The target is the putative mRNA interferase YoeB from Longimicrobium.

Target sequence: MEKKPGRTRSGEDAAESPVIDRALIEKRFRMDLLFWISTEPRTALRILKLVEEVIRTPFHGQGKPEALRHDQRGVWARRITEEHRLTYYFVSRQICFAAARYHYR

Starting nanobody, numbered sequentially like the target: QVQLQESGGGLVQPGGSLRLSCAASGLTFSDYLMSWYRQAPGKERELVATTFVGSGFTQYADSVKGRFTISRDNAKNTVSLQMNSLKPEDTAVYYCNLFLLRDDRLTHYWGQGTQVTVSS

The two are predicted to dock like this:
């Protein structure tokens, strides 16, 4: 059985070695991020930095990582600002970002 | 498969200019942003400039405002960083970064880096 080296089109792992981070997102997260991009780009940049950090170290880091309780059990939050939170949870072995605006819903 | 390739680095004297380019291949047109980061020896990687390709917004680190300009060429999926009035403090490896935002997922891609050295 021959190995299929036809995939040597620079797409091999070494060529794409900088691909570090993948995550799922809910529609709400996408809408929230686009809202911040259009209205307060500095907040959008903070969210993107937090997203990168969450993917790398989900339970530690900036924004006072916090596990939510009660009917939001299994969801984690990071502080974007006093009024806004980045929320995420795990599905299988992936992080899913749920929201990036307002406080716990 | 998305790949990023930086170019344009080099040696330059203080006060000089360089233009970096980042070409993205394998990218289908969708909502994404491209950023330039830099990392000096012994320091943390820091954000330099970002452009939100779908919306046209740009943002800069305070340390480079007024000296650096990020621009894009959508036809070639290329983002450039024009660096003017360079200082020794700008010496670093500069990395292109792509944040791809799809309907149900996001992916973060990094380039290999290009060296910029500003020395008198």
């Amino acid at each position: 059985m021959e190995k299929k080296p036809g995939r040597t089109r620079s797409g091999e792992d070494a060529a794409e070695s900088p691909v570090i981070d993948r995550a799922l997102i809910e529609k709400r997260f996408r809408m929230d991020l686009l809202f911040w991009i259009s209205t307060e780009p500095r907040t959008a940049l903070r969210i993107l930095k937090l997203v990168e950090e969450v993917i790398r170290t989900p339970f530690h880091g900036q924004g006072k990582p916090e596990a939510l309780r009660h009917d939001q059990r299994g969801v984690w939050a990071r502080r974007i600002t006093e009024e806004h939170r980045l929320t995420y949870y795990f599905v299988s072995r992936q992080i899913c970002f749920a929201a990036a605006r307002y406080h716990y819903r | 498969q998305v790949q990023l390739q930086e170019s344009g680095g080099g040696l330059v004297q203080p006060g000089g200019s360089l233009r970096l380019s980042c070409a993205a291949s394998g990218l289908t047109f969708s909502d994404y942003l491209m950023s330039w980061y830099r990392q000096a020896p012994g320091k943390e990687r820091e954000l330099v400039a970002t452009t939100f390709v779908g919306s046209g917004f740009t943002q800069y680190a305070d340390s480079v405002k007024g000296r650096f300009t990020i621009s894009r060429d959508n036809a070639k999926n290329t983002v450039s960083l024009q660096m003017n009035s360079l200082k020794p403090e700008d010496t670093a490896v500069y990395y292109c970064n792509l944040f791809l935002l799809r309907d149900d997922r996001l992916t973060h891609y990094w380039g290999q880096g290009t060296q910029v050295t500003v020395s008198s």

All structures here are computed, so read every effect on binding as a prediction, not a measurement.

When you put Asp104Ile and His108Lys into the binder's CDR3, predicted affinity falls. Position 104 keeps its backbone hydrogen bond with target Ile25, and Lys108 adds salt bridges to target Asp21 and Glu52. However, binder Asp103 loses its bridge to target Arg30, and binder Leu106 loses target Ala23 and Ile25, which may outweigh the new charge pairs. The starting design remains the running best.

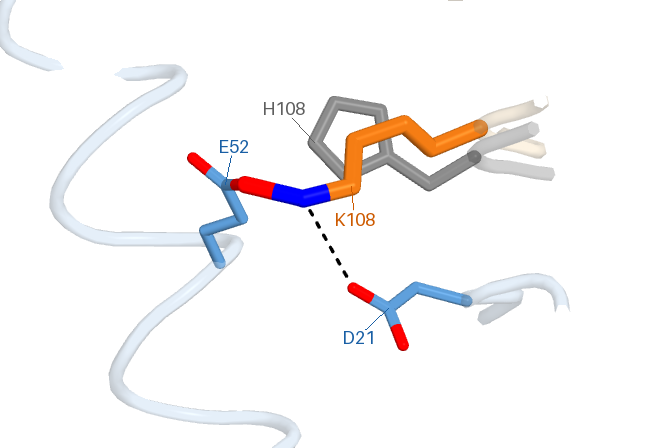
His108Lys beside target Asp21 and Glu52, with the old side chain gray, the new one orange and target residues blue. Dashes in these pictures mark polar contacts in a single prediction; some don't hold up in repeat predictions, and the text doesn't count them.

For the CDR2 mutant with Thr50Trp and Gln59Glu, modeled binding strength stays about level. The larger Trp50 touches target Pro41 as well as Leu45, while Glu59 trades those two for a salt bridge with target Arg42. Binder Leu106 loses nonpolar contacts, perhaps canceling any benefit. Neither mutation is kept.

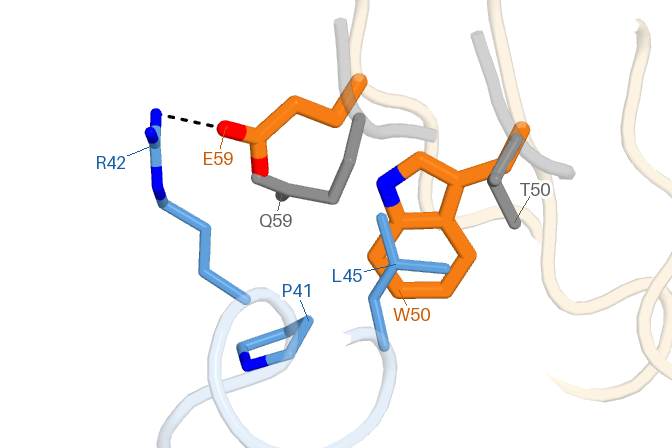
Thr50Trp and Gln59Glu near target Pro41, Arg42 and Leu45.

Together, Phe99Pro and Leu106Tyr in CDR3 are a large predicted loss. The mutant cannot be placed reliably on the target. Before, Phe99 lies against target Leu48 and Val51, and Leu106 nestles among target Ala23, Ile25, Phe29, Val51 and Phe97. Removing one ring and crowding a polar one into that hydrophobic pocket could each do harm.

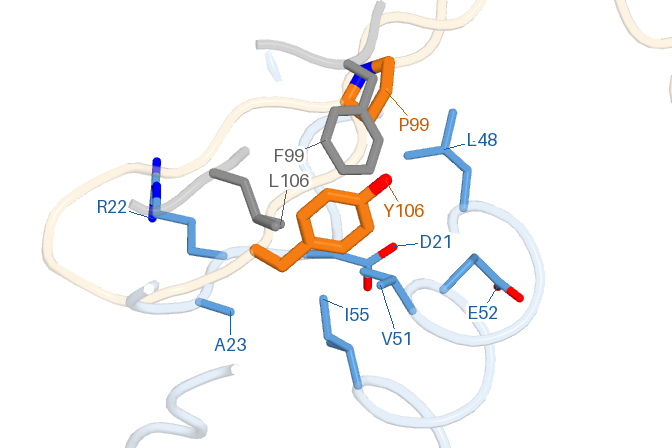
Phe99Pro and Leu106Tyr laid onto the earlier pose, near target Ala23, Leu48 and Val51.

The computed effect of Leu33Asn in CDR1 with Asp103Gln in CDR3 is strongly detrimental. Again no dependable binding mode emerges. The pair removes both a nonpolar partner for target Leu48 and a charge partner for target Arg30, so either could be responsible.

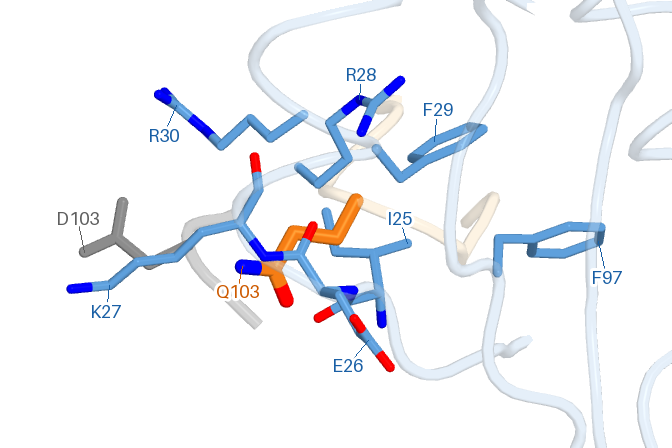
Asp103Gln laid onto the earlier pose, near target Ile25 through Arg30.

With Leu101Pro and Leu106Met in CDR3, predicted affinity drops sharply. The binder's position becomes uncertain. Leu101 normally rests against target Arg30, Leu33 and Leu34, and proline would shorten its reach and constrain the loop, but the pocket residue at 106 changes too.

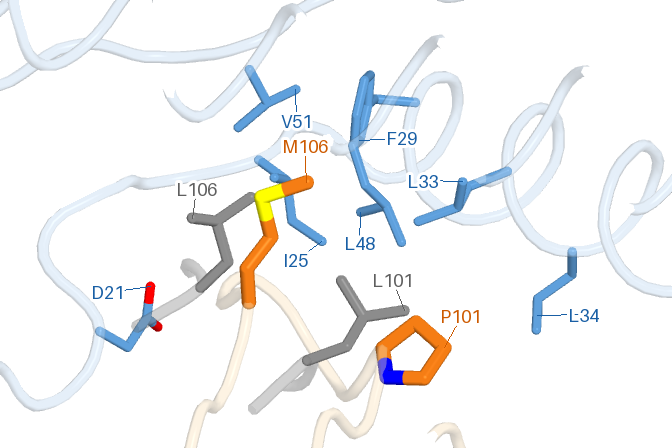
Leu101Pro and Leu106Met near target Ile25, Phe29, Leu33, Leu34 and Val51.

For Leu101Gly alone, expected binding strength shrinks greatly. This mutant also lacks a reliable placement. Glycine leaves nothing to cover target Leu33 and Leu34, suggesting that the side chain at 101 is an anchor. The starting design is still the running best.

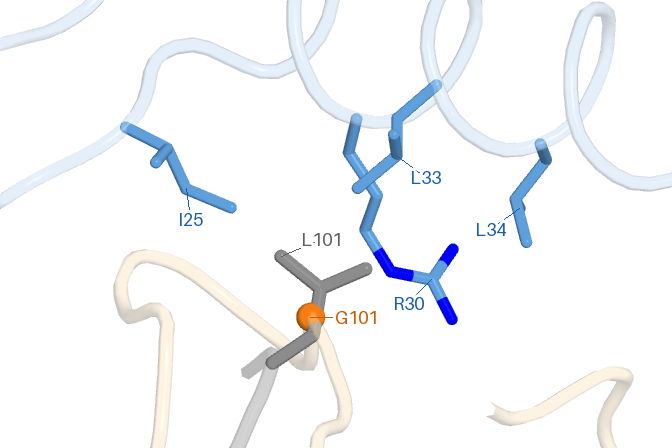
Leu101Gly near target Ile25, Arg30, Leu33 and Leu34.

As I read it, Leu101Met with His108Phe is a large predicted gain. Flexible Met101 keeps leucine's partners, adds target Ile25 and Phe29, and forms a backbone hydrogen bond to target Arg30. Phe108 retains histidine's backbone bond with target Asp21 and contact with Glu52, while reaching target Val51 and Ile55. Binder Asp31 and Asp103 lose their salt bridges to target Arg30, so broader hydrophobic burial appears to matter more. The pair shares the credit, and this mutant becomes the running best.

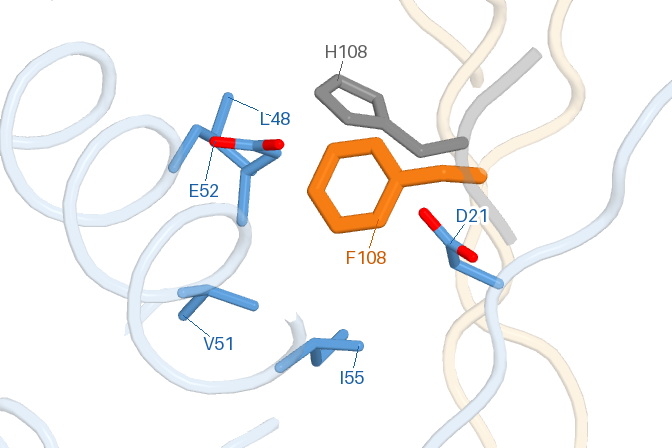
His108Phe among target Asp21, Leu48, Val51, Glu52 and Ile55.

The modeled effect of Phe57Ile in CDR2 with Phe108Tyr is roughly neutral. Ile57 still touches target Pro41. Tyr108 keeps the ring against target Val51, Glu52 and Ile55 and adds a hydrogen bond to the backbone of target Leu48. Either aromatic seems to fit, and the running best is unchanged.

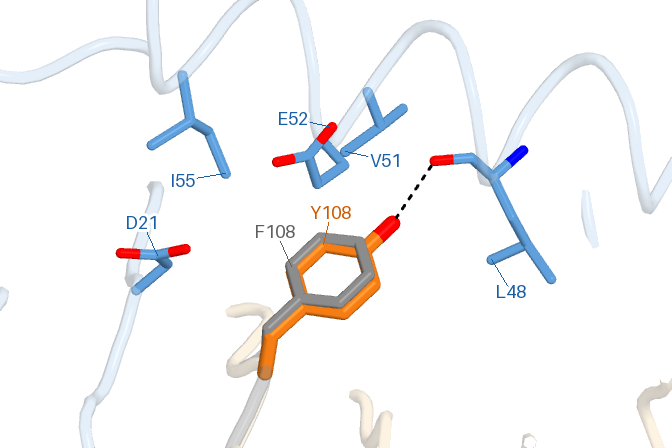
Phe108Tyr among target Asp21, Leu48, Val51, Glu52 and Ile55.

When you introduce Arg105Leu and Leu106Phe, predicted affinity falls. Arg105 lies along target Leu24 and hydrogen bonds to target Gln94, whereas Leu105 only grazes the surface. Phe106 gains target Ile55 but loses Phe29, as does binder Met101. The ring may be too bulky for the pocket these two binder residues share.

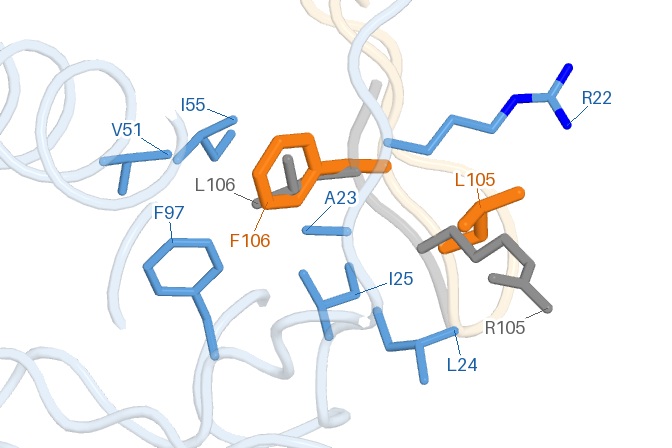
Arg105Leu and Leu106Phe near target Leu24, Ile25, Val51, Ile55 and Phe97.

For Arg105Phe with Leu106Tyr, computed binding strength shrinks sharply. Phe105 touches target Arg22 and Leu24 but cannot bond to Gln94. Tyr106 sits much as phenylalanine does, and both it and binder Met101 lose target Phe29. A hydroxyl in nonpolar surroundings could add to the cost. Neither of these pairs is kept.

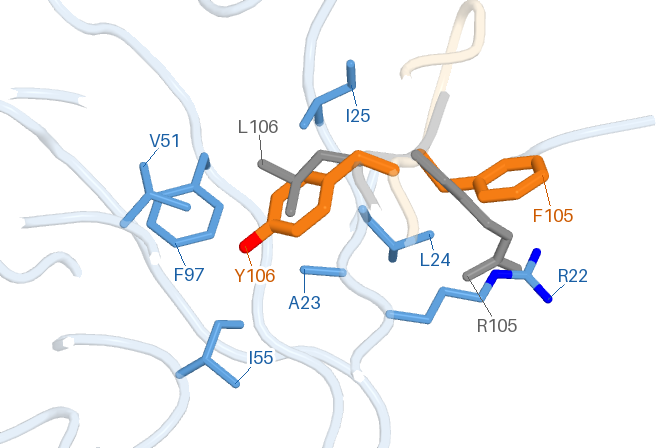
Arg105Phe and Leu106Tyr near target Arg22, Leu24, Ile55 and Phe97.

I count Tyr109Arg, in CDR3, as a predicted loss. Tyrosine covers target Ile20, while arginine finds no lasting partner, and binder Arg45 loses its salt bridge to target Glu52. A flat nonpolar face probably suits Ile20 better than a charge, and Tyr109 stays.

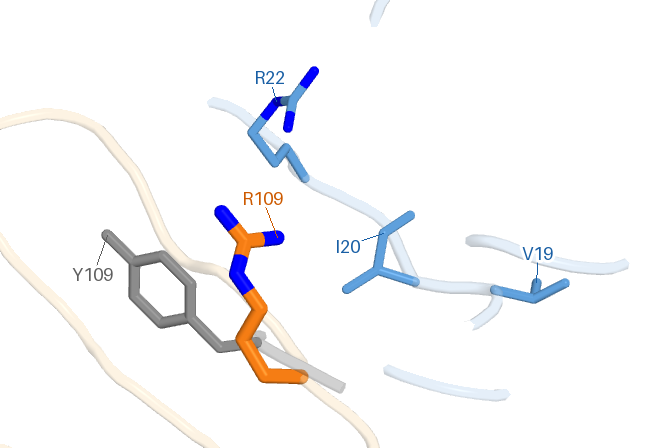
Tyr109Arg near target Val19, Ile20 and Arg22.

The expected effect of Arg102Lys with Tyr109Phe is about neutral. Arg102 only brushes target Arg30, so little goes when lysine loses touch. Phe109 still covers target Ile20, implying that the ring matters more than the hydroxyl. The running best stands.

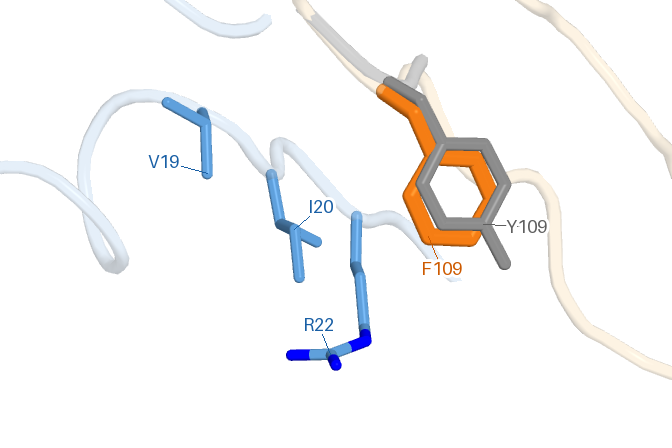
Tyr109Phe near target Val19, Ile20 and Arg22.

Put Phe108Pro into the binder, and predicted affinity declines. Proline has no amide hydrogen to donate, and the backbone bond with target Asp21 disappears, along with contacts to target Val51 and Glu52. The binder also shifts. Both backbone and ring probably contribute here, and Phe108 stays.

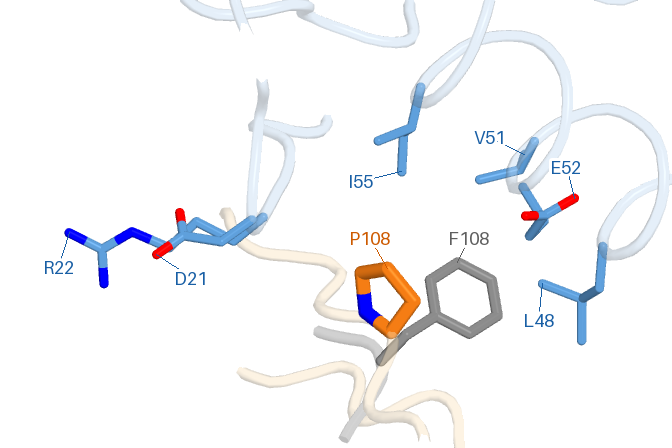
Phe108Pro near target Asp21, Val51, Glu52 and Ile55.

For Ser55Gly in CDR2 with Arg105Gln, modeled binding strength grows. Position 55 has no stable target contact either way, and Gln105 gives up arginine's hold on target Leu24 and Gln94. The contacts do not explain the gain. They do suggest that those interactions are dispensable, pointing toward position 106 in the earlier 105 and 106 mutants. This becomes the running best.

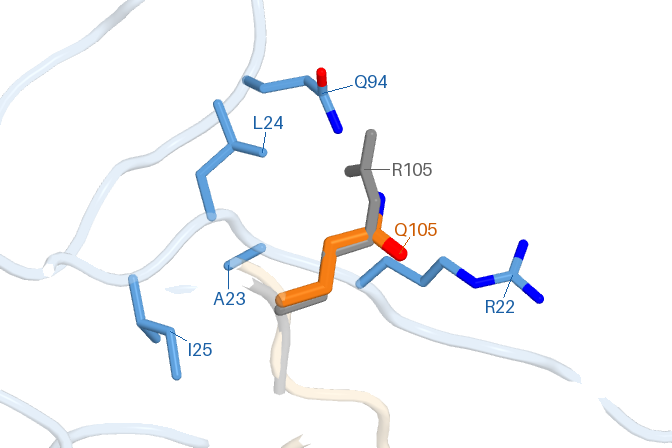
Arg105Gln near target Leu24, Ile25 and Gln94.

To my eye, Asp104Gly makes little predicted difference. The hydrogen bond with target Ile25 runs between backbones, so it survives without a side chain. New framework contacts with target Pro5 bring no evident benefit, and Asp104 is retained.

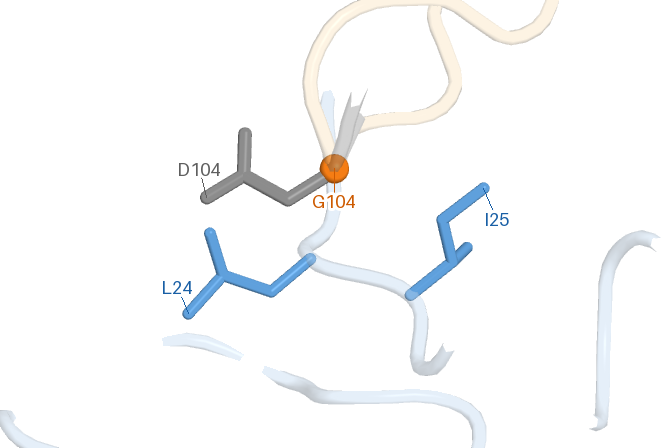
Asp104Gly beside target Leu24 and Ile25.

The computed effect of Thr107Glu with Tyr109Trp is close to neutral. Glu107 turns threonine's contact with target Arg22 into a salt bridge, and Trp109 spans target Pro18 as well as Ile20. Exposed charge pairs often earn little because water competes for them, which may apply here. Neither mutation is carried forward.

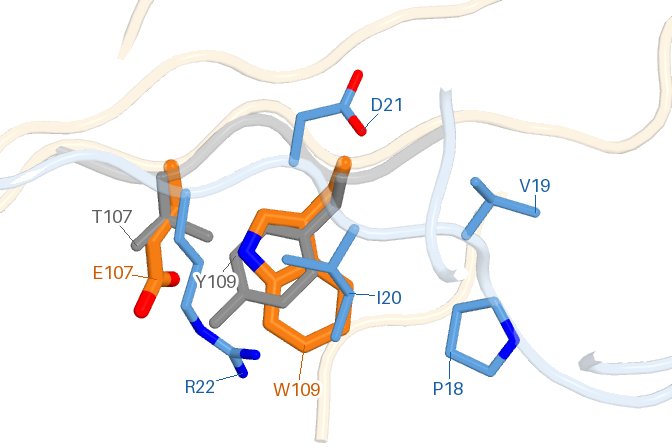
Thr107Glu and Tyr109Trp along target Pro18 through Arg22.

When you put Phe52Asp into CDR2, predicted affinity rises. Although Phe52 touches target Ile37 in the starting design, it has no persistent contact in the running best, and neither does aspartate. Nearby binder Phe57 gains target Leu48, so the benefit may be indirect. The mutation is kept.

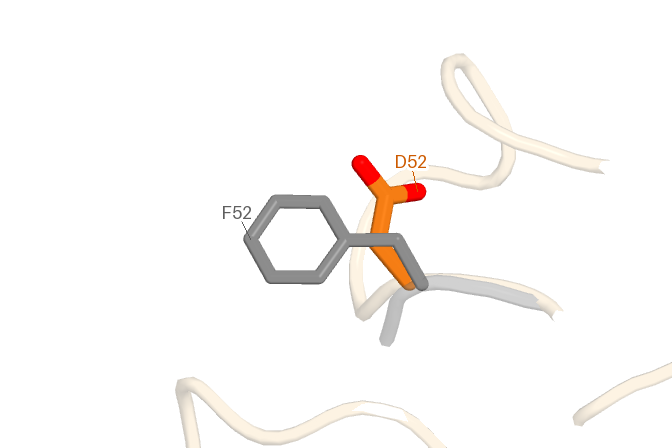
Phe52Asp, with no target residue close enough to be drawn.

This last mutant is the overall best, carrying Phe52Asp, Ser55Gly, Leu101Met, Arg105Gln and His108Phe, and is predicted to bind far better than the start.

Final sequence: QVQLQESGGGLVQPGGSLRLSCAASGLTFSDYLMSWYRQAPGKERELVATTDVGGGFTQYADSVKGRFTISRDNAKNTVSLQMNSLKPEDTAVYYCNLFLMRDDQLTFYWGQGTQVTVSS

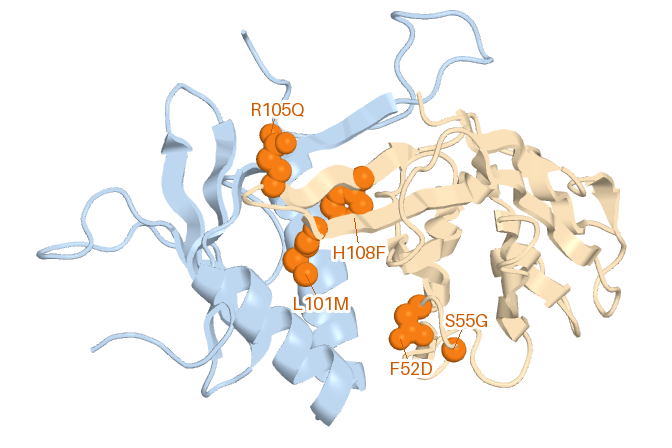
The final complex, with the target pale blue, the binder pale orange and side chains that differ from the start as orange spheres.

For this target, the predictions favor a CDR3 that pairs its backbone with the target's strand, through binder positions 104, 106 and 108, while burying nonpolar side chains against the neighboring helices. Position 101 does best with a long hydrophobic residue such as methionine, and 106 with leucine. Position 108 suits phenylalanine or tyrosine over target Val51 and Ile55, and 109 an aromatic over target Ile20. Binder Leu33, Phe57 and Phe99 complete the cover around target Leu48, while 102, 104 and 105 appear more forgiving.

The predictions argue against glycine at 101, proline in these CDR3 anchors and arginine at 109, and less directly against rings at 106. Mutants that add salt bridges bring no predicted gain, so preserve the hydrophobic fit and backbone pairing first.